The binder covers a mixed surface on a plasmid stabilization protein from Bacillota. Strands and loops place methionines, prolines and a phenylalanine among basic and polar side chains, and a helix adds an arginine. The binder, a 92-residue miniprotein, meets this surface mainly with its second and fourth helices. All structures and outcomes described here are computed, not measured.

Target sequence: MNQIYNVKWSESGLTELARMYGYPSEVKERIYNDSLKRLKHTPIQMARPIPFGEWEGYWARMGLYQVTLIFEVDDHNQTIWIDGIKHKRQDLYWRKSLQSEKNSDQ

Starting binder: NKLEEFLEKGIKEDLKEPEEEEDPEEDYKDEAEDLSEDVKLLFKKAEENEELKDYVKILKKYFEKYKNKSPKALYVALIFLARAIFEIKKNQ

The two are predicted to dock like this:
């Protein structure tokens, strides 16, 4: 039986998302909305523990536009806290996606 | 070997299940490259503990088994390798 989690972004997580340089607000909103869907049913499926550093012991899972969602699981409250977000190759992947988008009144 | 059974069953079970929406293959490839580096660092850290060396040897065997498979298969394998090493460390 799959549990449904409440997915929330902490103040730290929202700050990191807002500070993602080179991402328009629309792309940040897509990342945010996707994270709520991606993590609500089986958050640790396709997720890994982070091996060291300030995020050691947190979970990492792939998100949209090659970001990594960094989160903790509160099983007592059935809540996922997204506390961080990391870029990978945002400039290459992100800019290619925008360049393929057609500029027209649609 | 219980660790080998865990890895074999977990990886194969996740790969058998079709997903309604698949992420692009390029995203799996990119994520697997990054995760491979993380898993290598996990191996190094775990090898510092003499009690874990035999477990790491098994994990390396599975890394070699999957490193030339499809991007999704390698990605799923790497997820289970990372989970296994984290669980082994917790049970010390």
């Amino acid at each position: 039986m799959n549990q449904i989690y409440n997915v929330k972004w902490s103040e730290s997580g929202l700050t990191e998302l807002a500070r993602m340089y080179g991402y328009p607000s629309e792309v940040k909103e897509r990342i945010y909305n996707d994270s709520l869907k991606r993590l609500k049913h089986t958050p640790i499926q396709m997720a890994r523990p982070i091996p060291f550093g300030e995020w050691e012991g947190y979970w990492a899972r792939m998100g949209l536009y090659q970001v990594t969602l960094i989160f903790e699981v509160d099983d007592h409250n059935q809540t996922i806290w997204i506390d961080g977000i990391k870029h990978k190759r945002q400039d290459l992947y992100w800019r290619k996606s925008l360049q393929s988008e057609k500029n027209s009144d649609q | 070997n219980k660790l080998e059974e865990f890895l074999e069953k977990g990886i194969k079970e996740d790969l058998k299940e079709p997903e309604e929406e698949e992420d692009p293959e390029e995203d799996y490839k990119d994520e697997a490259e990054d995760l491979s580096e993380d898993v290598k660092l996990l191996f190094k850290k775990a090898e510092e503990n003499e009690e874990l060396k035999d477990y790491v040897k098994i994990l390396k065997k599975y890394f070699e088994k999957y490193k030339n498979k499809s991007p999704k298969a390698l990605y799923v394998a790497l997820i289970f390798l990372a989970r296994a090493i984290f669980e082994i460390k917790k049970n010390q």

Each round makes substitutions in the working design, the best binder so far, and compares the variant with it.

## Round 1: positions 35, 75 and 79

Carrying L35→V, Y75→W and I79→F, the binder is predicted to attach far less firmly. In the working design, L35 of helix 2 rests on target R48. On helix 4, Y75 packs against target M46 and hydrogen-bonds to its backbone, while I79 lies on target A47 and R48. The variant has no reliable pose. Larger rings may crowd this patch, and valine may fall short of it.

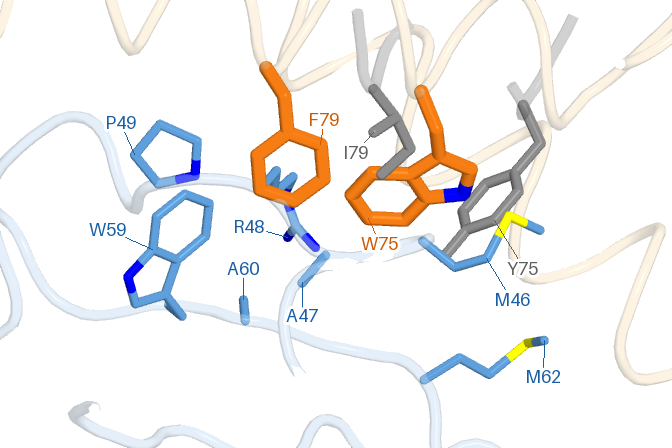
I79→F and Y75→W near target M46, A47 and R48, overlaid on the earlier pose, with old side chains gray, new ones orange and target residues blue. Dashes in these pictures mark polar contacts in a single prediction; only those that persist from model to model count as bonds in the text.

## Round 2: positions 31, 42 and 83

Relative to the working design, E31→V, L42→W and R83→F greatly weaken the predicted association. Binder E31 forms salt bridges with target R48 and K88, L42 touches target P51, and R83 donates hydrogen bonds to the backbone of target I44 and A47. Phenylalanine cannot supply those bonds, which is one possible cause, but the variant's placement is too uncertain to tell.

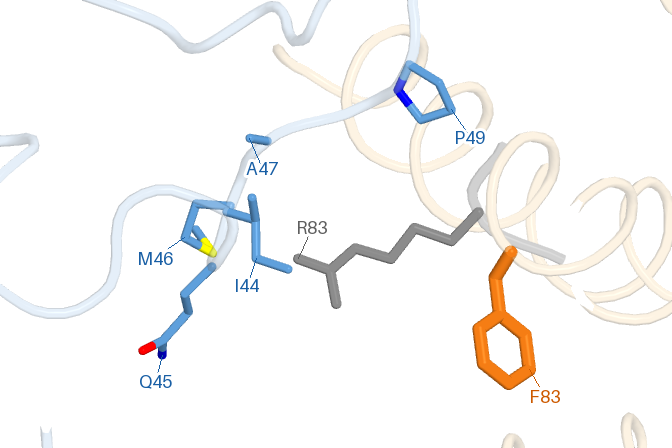
R83→F near target I44, A47 and P49, overlaid on the earlier pose.

## Round 3: positions 26 and 42

The E26→G and L42→P substitutions severely compromise predicted affinity. Binder E26 has no lasting contact with the target, whereas L42 covers target P51. Both lie in helix 2, where glycine would add flexibility and proline would interrupt backbone hydrogen bonding. No convincing complex emerges, perhaps because the helix is destabilized.

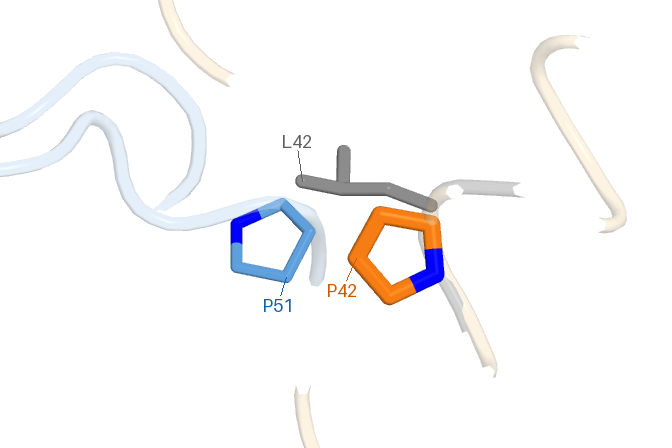
L42→P beside target P51, overlaid on the earlier pose.

## Round 4: position 17

In the E17→Q variant, predicted recognition of the target is essentially intact. This binder loop residue only grazes target Q45, as either acid or amide, so its charge seems to matter little. Elsewhere, binder F86 loses contact with target G57 at no evident cost. The working design keeps E17.

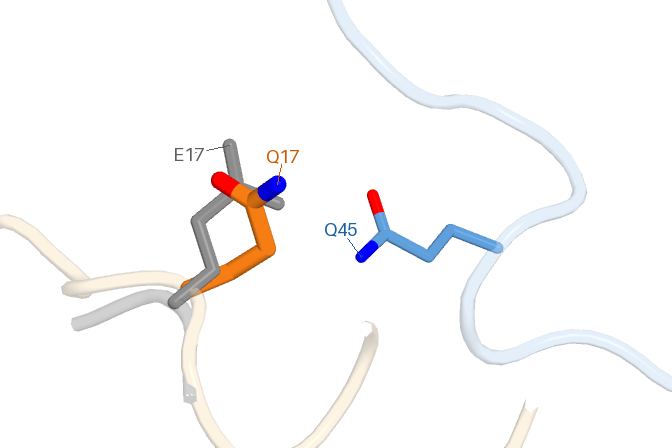
E17→Q beside target Q45, with the old binder overlaid on the new pose.

## Round 5: positions 30 and 83

Carrying D30→L and R83→Y, the binder is expected to hold the target much less firmly. Binder D30 hydrogen-bonds to target Q66, which a leucine side chain cannot do. Tyrosine at 83 puts a rigid ring where a flexible arginine reaches the target backbone. Either change could explain why the variant finds no dependable pose.

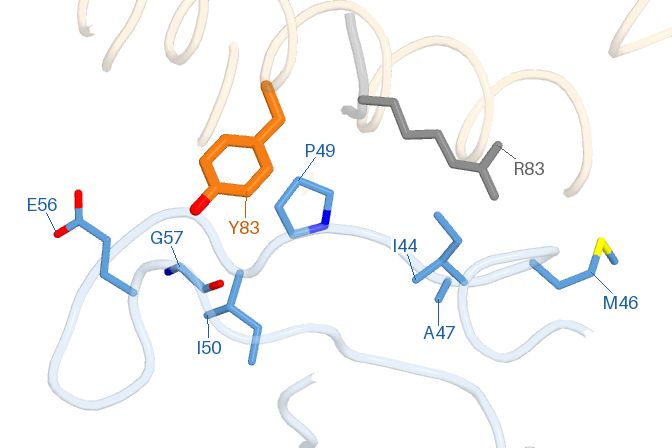
R83→Y near target I44, A47 and P49, overlaid on the earlier pose.

## Round 6: positions 27 and 35

Relative to the working design, D27→E and L35→N weaken the modelled association. Binder D27 lies against target M62, and L35 against target R48. Glutamate keeps the charge but extends it, while asparagine makes a hydrophobic contact polar. That may suit the arginine's hydrocarbon stem poorly, although the new pose is too doubtful to confirm it.

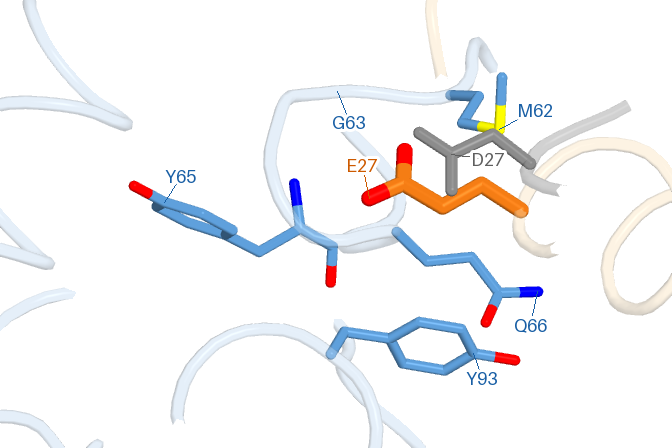
D27→E near target M62, Y65 and Q66.

## Round 7: position 31

The E31→I substitution leaves predicted affinity about the same. Isoleucine gives up the salt bridges to target R48 and K88, keeps the contact with target M62 and adds packing on Q66. The charge at binder position 31 therefore appears dispensable, perhaps because packing compensates for its loss. The substitution is not adopted.

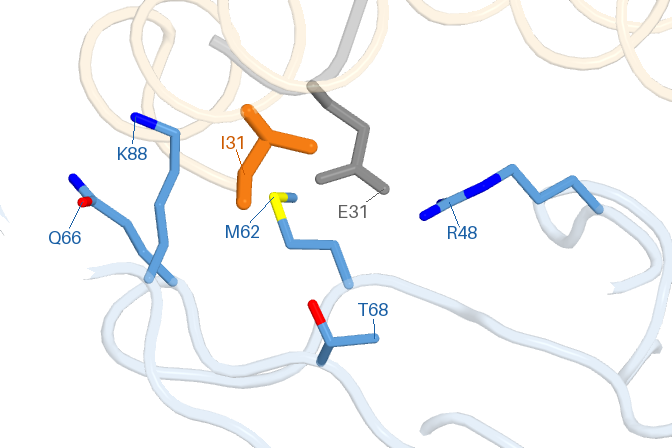
E31→I among target R48, M62, Q66 and K88.

## Round 8: positions 28 and 76

In the Y28→W and V76→T variant, predicted recognition is far poorer. Binder Y28 packs on target M46 and M62, and V76 also meets M46. Tryptophan adds bulk, and threonine brings a hydroxyl to a nonpolar contact. Either might disturb the fit around the methionines, and the variant cannot be placed with confidence.

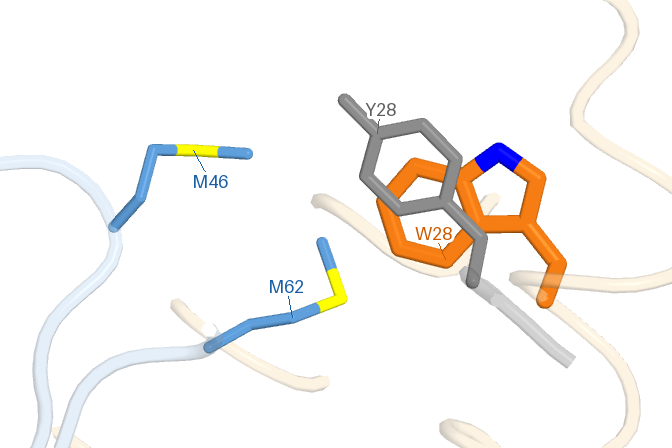
Y28→W beside target M46 and M62, overlaid on the earlier pose.

## Round 9: positions 14 and 31

Carrying D14→N and E31→Q, the binder is predicted to attach much more firmly. On helix 1, D14 only brushes target Q45, but N14 hydrogen-bonds to it and packs on target M46. Binder Q31 stays on target M62 and trades the salt bridges for a hydrogen bond to target T68. Amides can donate as well as accept hydrogen bonds, which may suit these neutral partners, though the credit cannot be divided.

Elsewhere, binder D27 gains contact with target Q66, Y28 leaves target M46, and D30 and R83 lose their hydrogen bonds to target Q66 and A47, respectively. This variant becomes the working design.

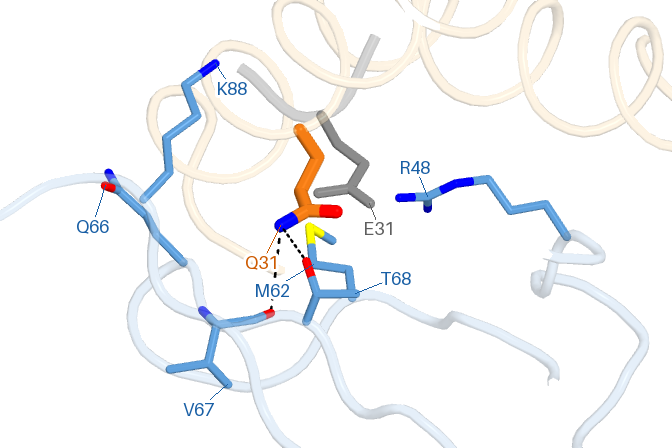
E31→Q among target R48, M62, T68 and K88.

## Round 10: position 83

Relative to the working design, R83→K strengthens the predicted association. The binder's arginine at this stage bonds to the backbone of target I44 and Q45, whereas lysine bonds to that of I44 and A47. Its compact charged tip may fit these carbonyls better than a broad guanidinium group. Although binder D27 loses its packing on target Q66, K83 is carried forward.

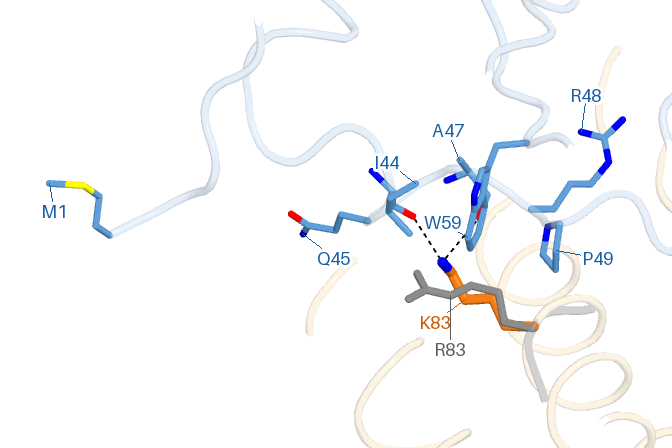
R83→K near target I44, Q45 and A47.

## Round 11: positions 23, 35 and 86

The D23→E, L35→A and F86→K substitutions sharply reduce predicted affinity. Binder D23, in a loop, pairs with target R38 and touches M62, and a longer acid may misalign that salt bridge. Alanine removes most of the side chain that meets target R48, and lysine puts a charge beside target P49. With no trustworthy pose, these explanations remain tentative.

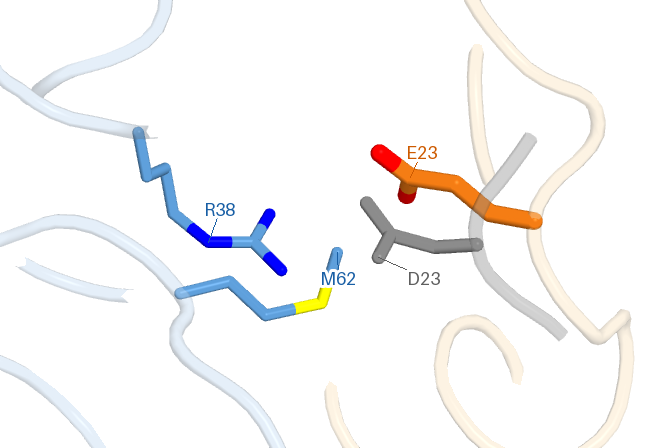
D23→E beside target R38 and M62, overlaid on the earlier pose.

## Round 12: positions 41, 45 and 75

In the L41→R, K45→S and Y75→V variant, modelled recognition is much poorer. Binder L41 skims target F52, K45 by now has no stable partner, and Y75 packs on target M46. None of the replacements keeps a steady contact. Binder Q31 also loses its hydrogen bonds to target T68 and the V67 backbone, and I79 leaves target A47, although D30 regains its bond to target Q66. Uncovering M46 plausibly contributes to the decline.

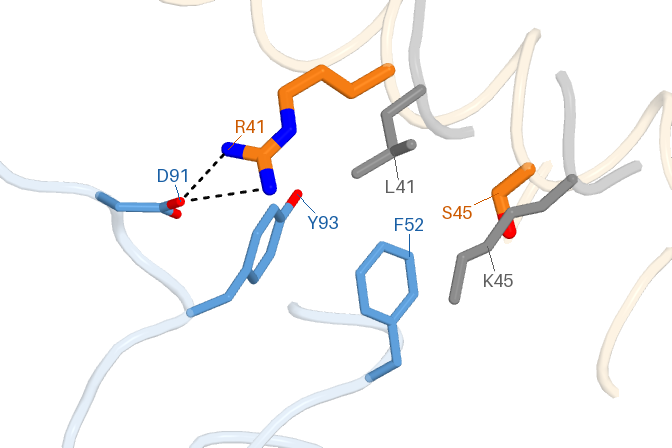
L41→R and K45→S near target F52, D91 and Y93.

## Round 13: positions 34 and 76

Carrying D34→K and V76→E, the binder is expected to attach far less firmly. Binder D34 forms a salt bridge with target K88, so lysine would turn attraction into repulsion. Glutamate at 76 would set a charge against nonpolar target M46, where valine packs. Both are plausible penalties, and the variant settles into no reliable pose.

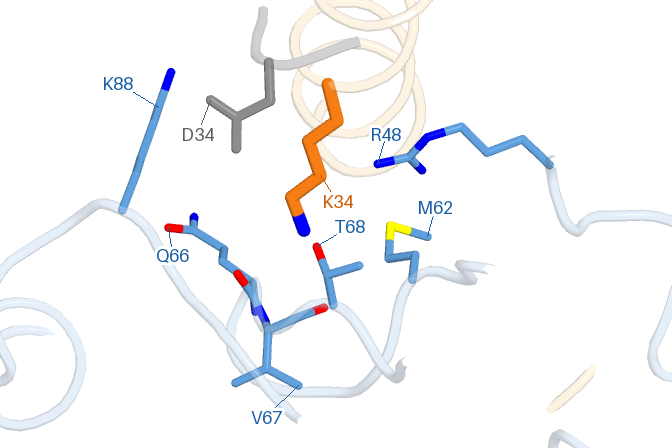
D34→K near target R48 and K88, overlaid on the earlier pose.

## Round 14: position 86

Relative to the working design, F86→A barely alters the predicted association. Alanine still touches target P49, so the binder's aromatic ring seems unnecessary there. Binder Q31 loses its bond to the backbone of target V67 without apparent penalty. The working design retains F86.

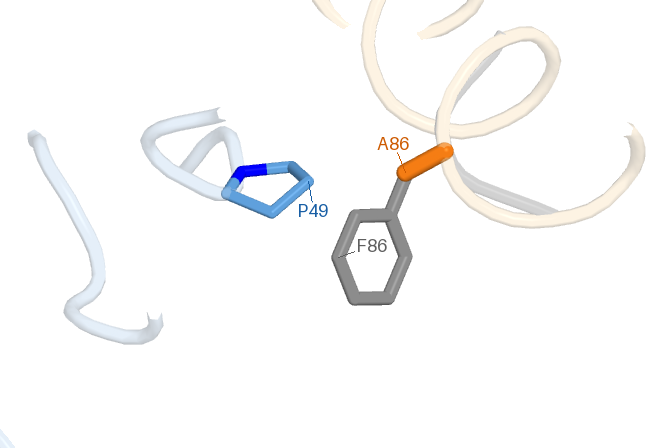
F86→A beside target P49.

## Round 15: positions 35, 55 and 82

The L35→M, Y55→D and A82→M substitutions boost predicted affinity. Binder M35 keeps leucine's contact with target R48, while M82 packs on R48 and reaches target P51, which alanine does not. Flexible methionines may mould well to the arginine stem and proline ring. Position 55, on helix 3, has no steady target contact before or after.

Elsewhere, binder D27 gains a hydrogen bond to target Q66, D38 packs on target F52, and Q31 bonds to target R48 while releasing the V67 backbone. No substitution can be credited alone, and all three enter the working design.

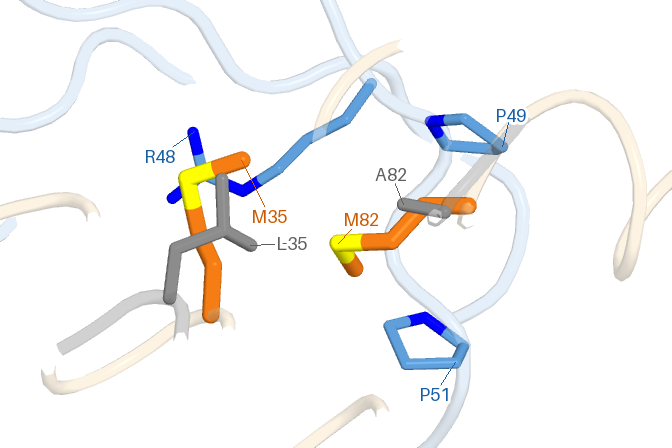
A82→M and L35→M near target R48, P49 and P51.

## Round 16: positions 31, 35 and 79

In the Q31→D, M35→F and I79→L variant, predicted recognition is far poorer. The shorter D31 hardly reaches the target, forfeiting glutamine's hydrogen bonds to target R48 and T68 and its packing on M62. Binder F35 and L79 keep their predecessors' partners, and M82 adds target P49. However, binder D30 loses its contacts with target Q66 and K88, and V76 leaves target M46. Lost reach at 31 is a likely contributor, though altered packing may also matter.

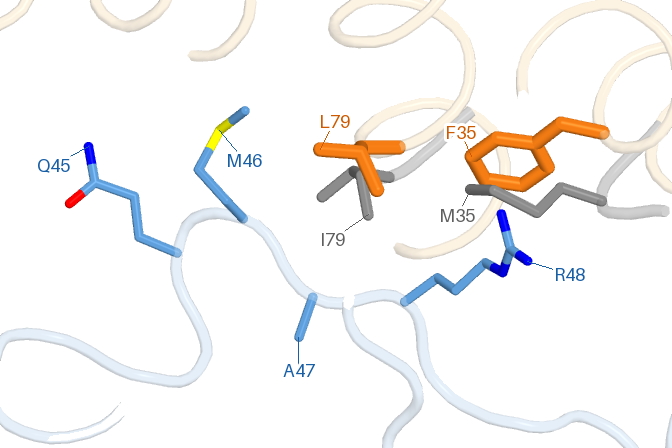
I79→L and M35→F near target M46, A47 and R48.

## Round 17: positions 27, 30 and 80

Carrying D27→V, D30→E and F80→Y, the binder is predicted to attach much less firmly. Binder V27 packs on target M62 and Q66 in place of a hydrogen bond to Q66. E30 trades a salt bridge with target K88 for hydrogen bonds to target Q66 and Y93. Y80 bonds to the backbone of target Q45, which phenylalanine only grazes. Meanwhile, binder Q31 loses its bonds to target R48 and T68, and D38 leaves target F52. The new contacts apparently fail to repay these losses.

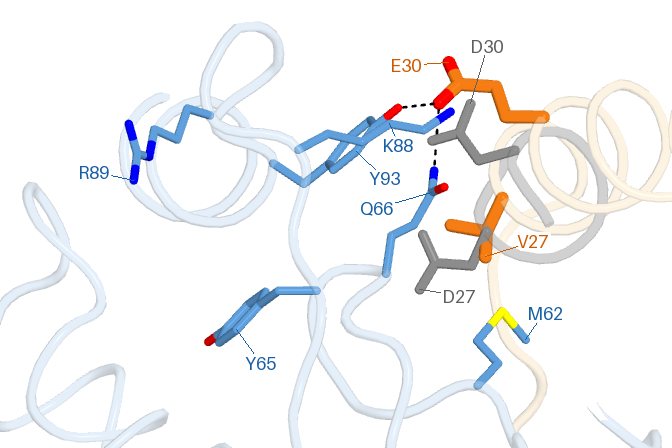
D30→E and D27→V near target M62, Q66, K88 and Y93.

## What the target wants

The best design is that of round 15, combining D14→N, E31→Q, L35→M, Y55→D, A82→M and R83→K. Its interface is confidently modelled, and its predicted binding is far stronger than that of the starting binder.

Final binder: NKLEEFLEKGIKENLKEPEEEEDPEEDYKDQAEDMSEDVKLLFKKAEENEELKDDVKILKKYFEKYKNKSPKALYVALIFLMKAIFEIKKNQ

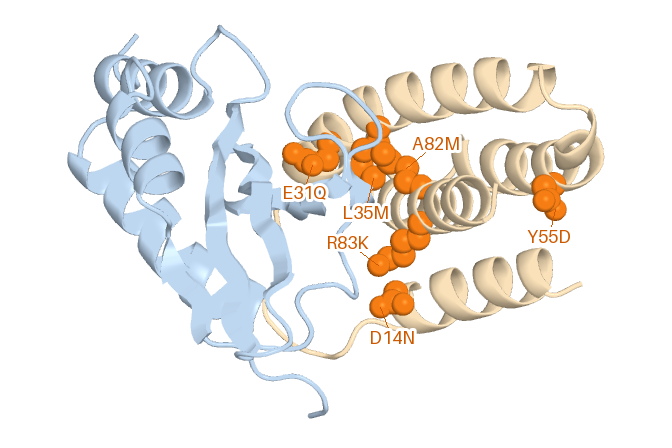
The final complex, with the target pale blue, the binder pale orange and side chains that differ from the start as orange spheres.

The predictions favor a hydrophobic core with well-placed polar groups around it. Binder Y75, V76 and I79 cover target M46, while M35, I79 and M82 pack on target R48. Binder L41, L42 and M82 extend this cover over target P51 and F52, and Y28 rests on target M62. At binder position 86, alanine serves about as well as phenylalanine.

Among polar groups, the models favor lysine at binder position 83, facing the backbone of target I44 and A47. They also favor amides at 14 and 31, tested as a pair, facing target Q45 and T68, respectively. Position 31 seems to need suitable reach more than charge. Binder acids complete the interface: D23 meets target R38, D27 meets target Q66, and D30, E33 and D34 meet target K88. Binder K89 pairs with target E56.

The predictions disfavor aromatic rings at binder position 83, smaller or polar residues at 35, polar residues at 76, positive charge at 34, and glycine or proline within helix 2. Each of these warnings comes from substitutions made together, so they mark combinations to avoid without establishing the cost of any single change.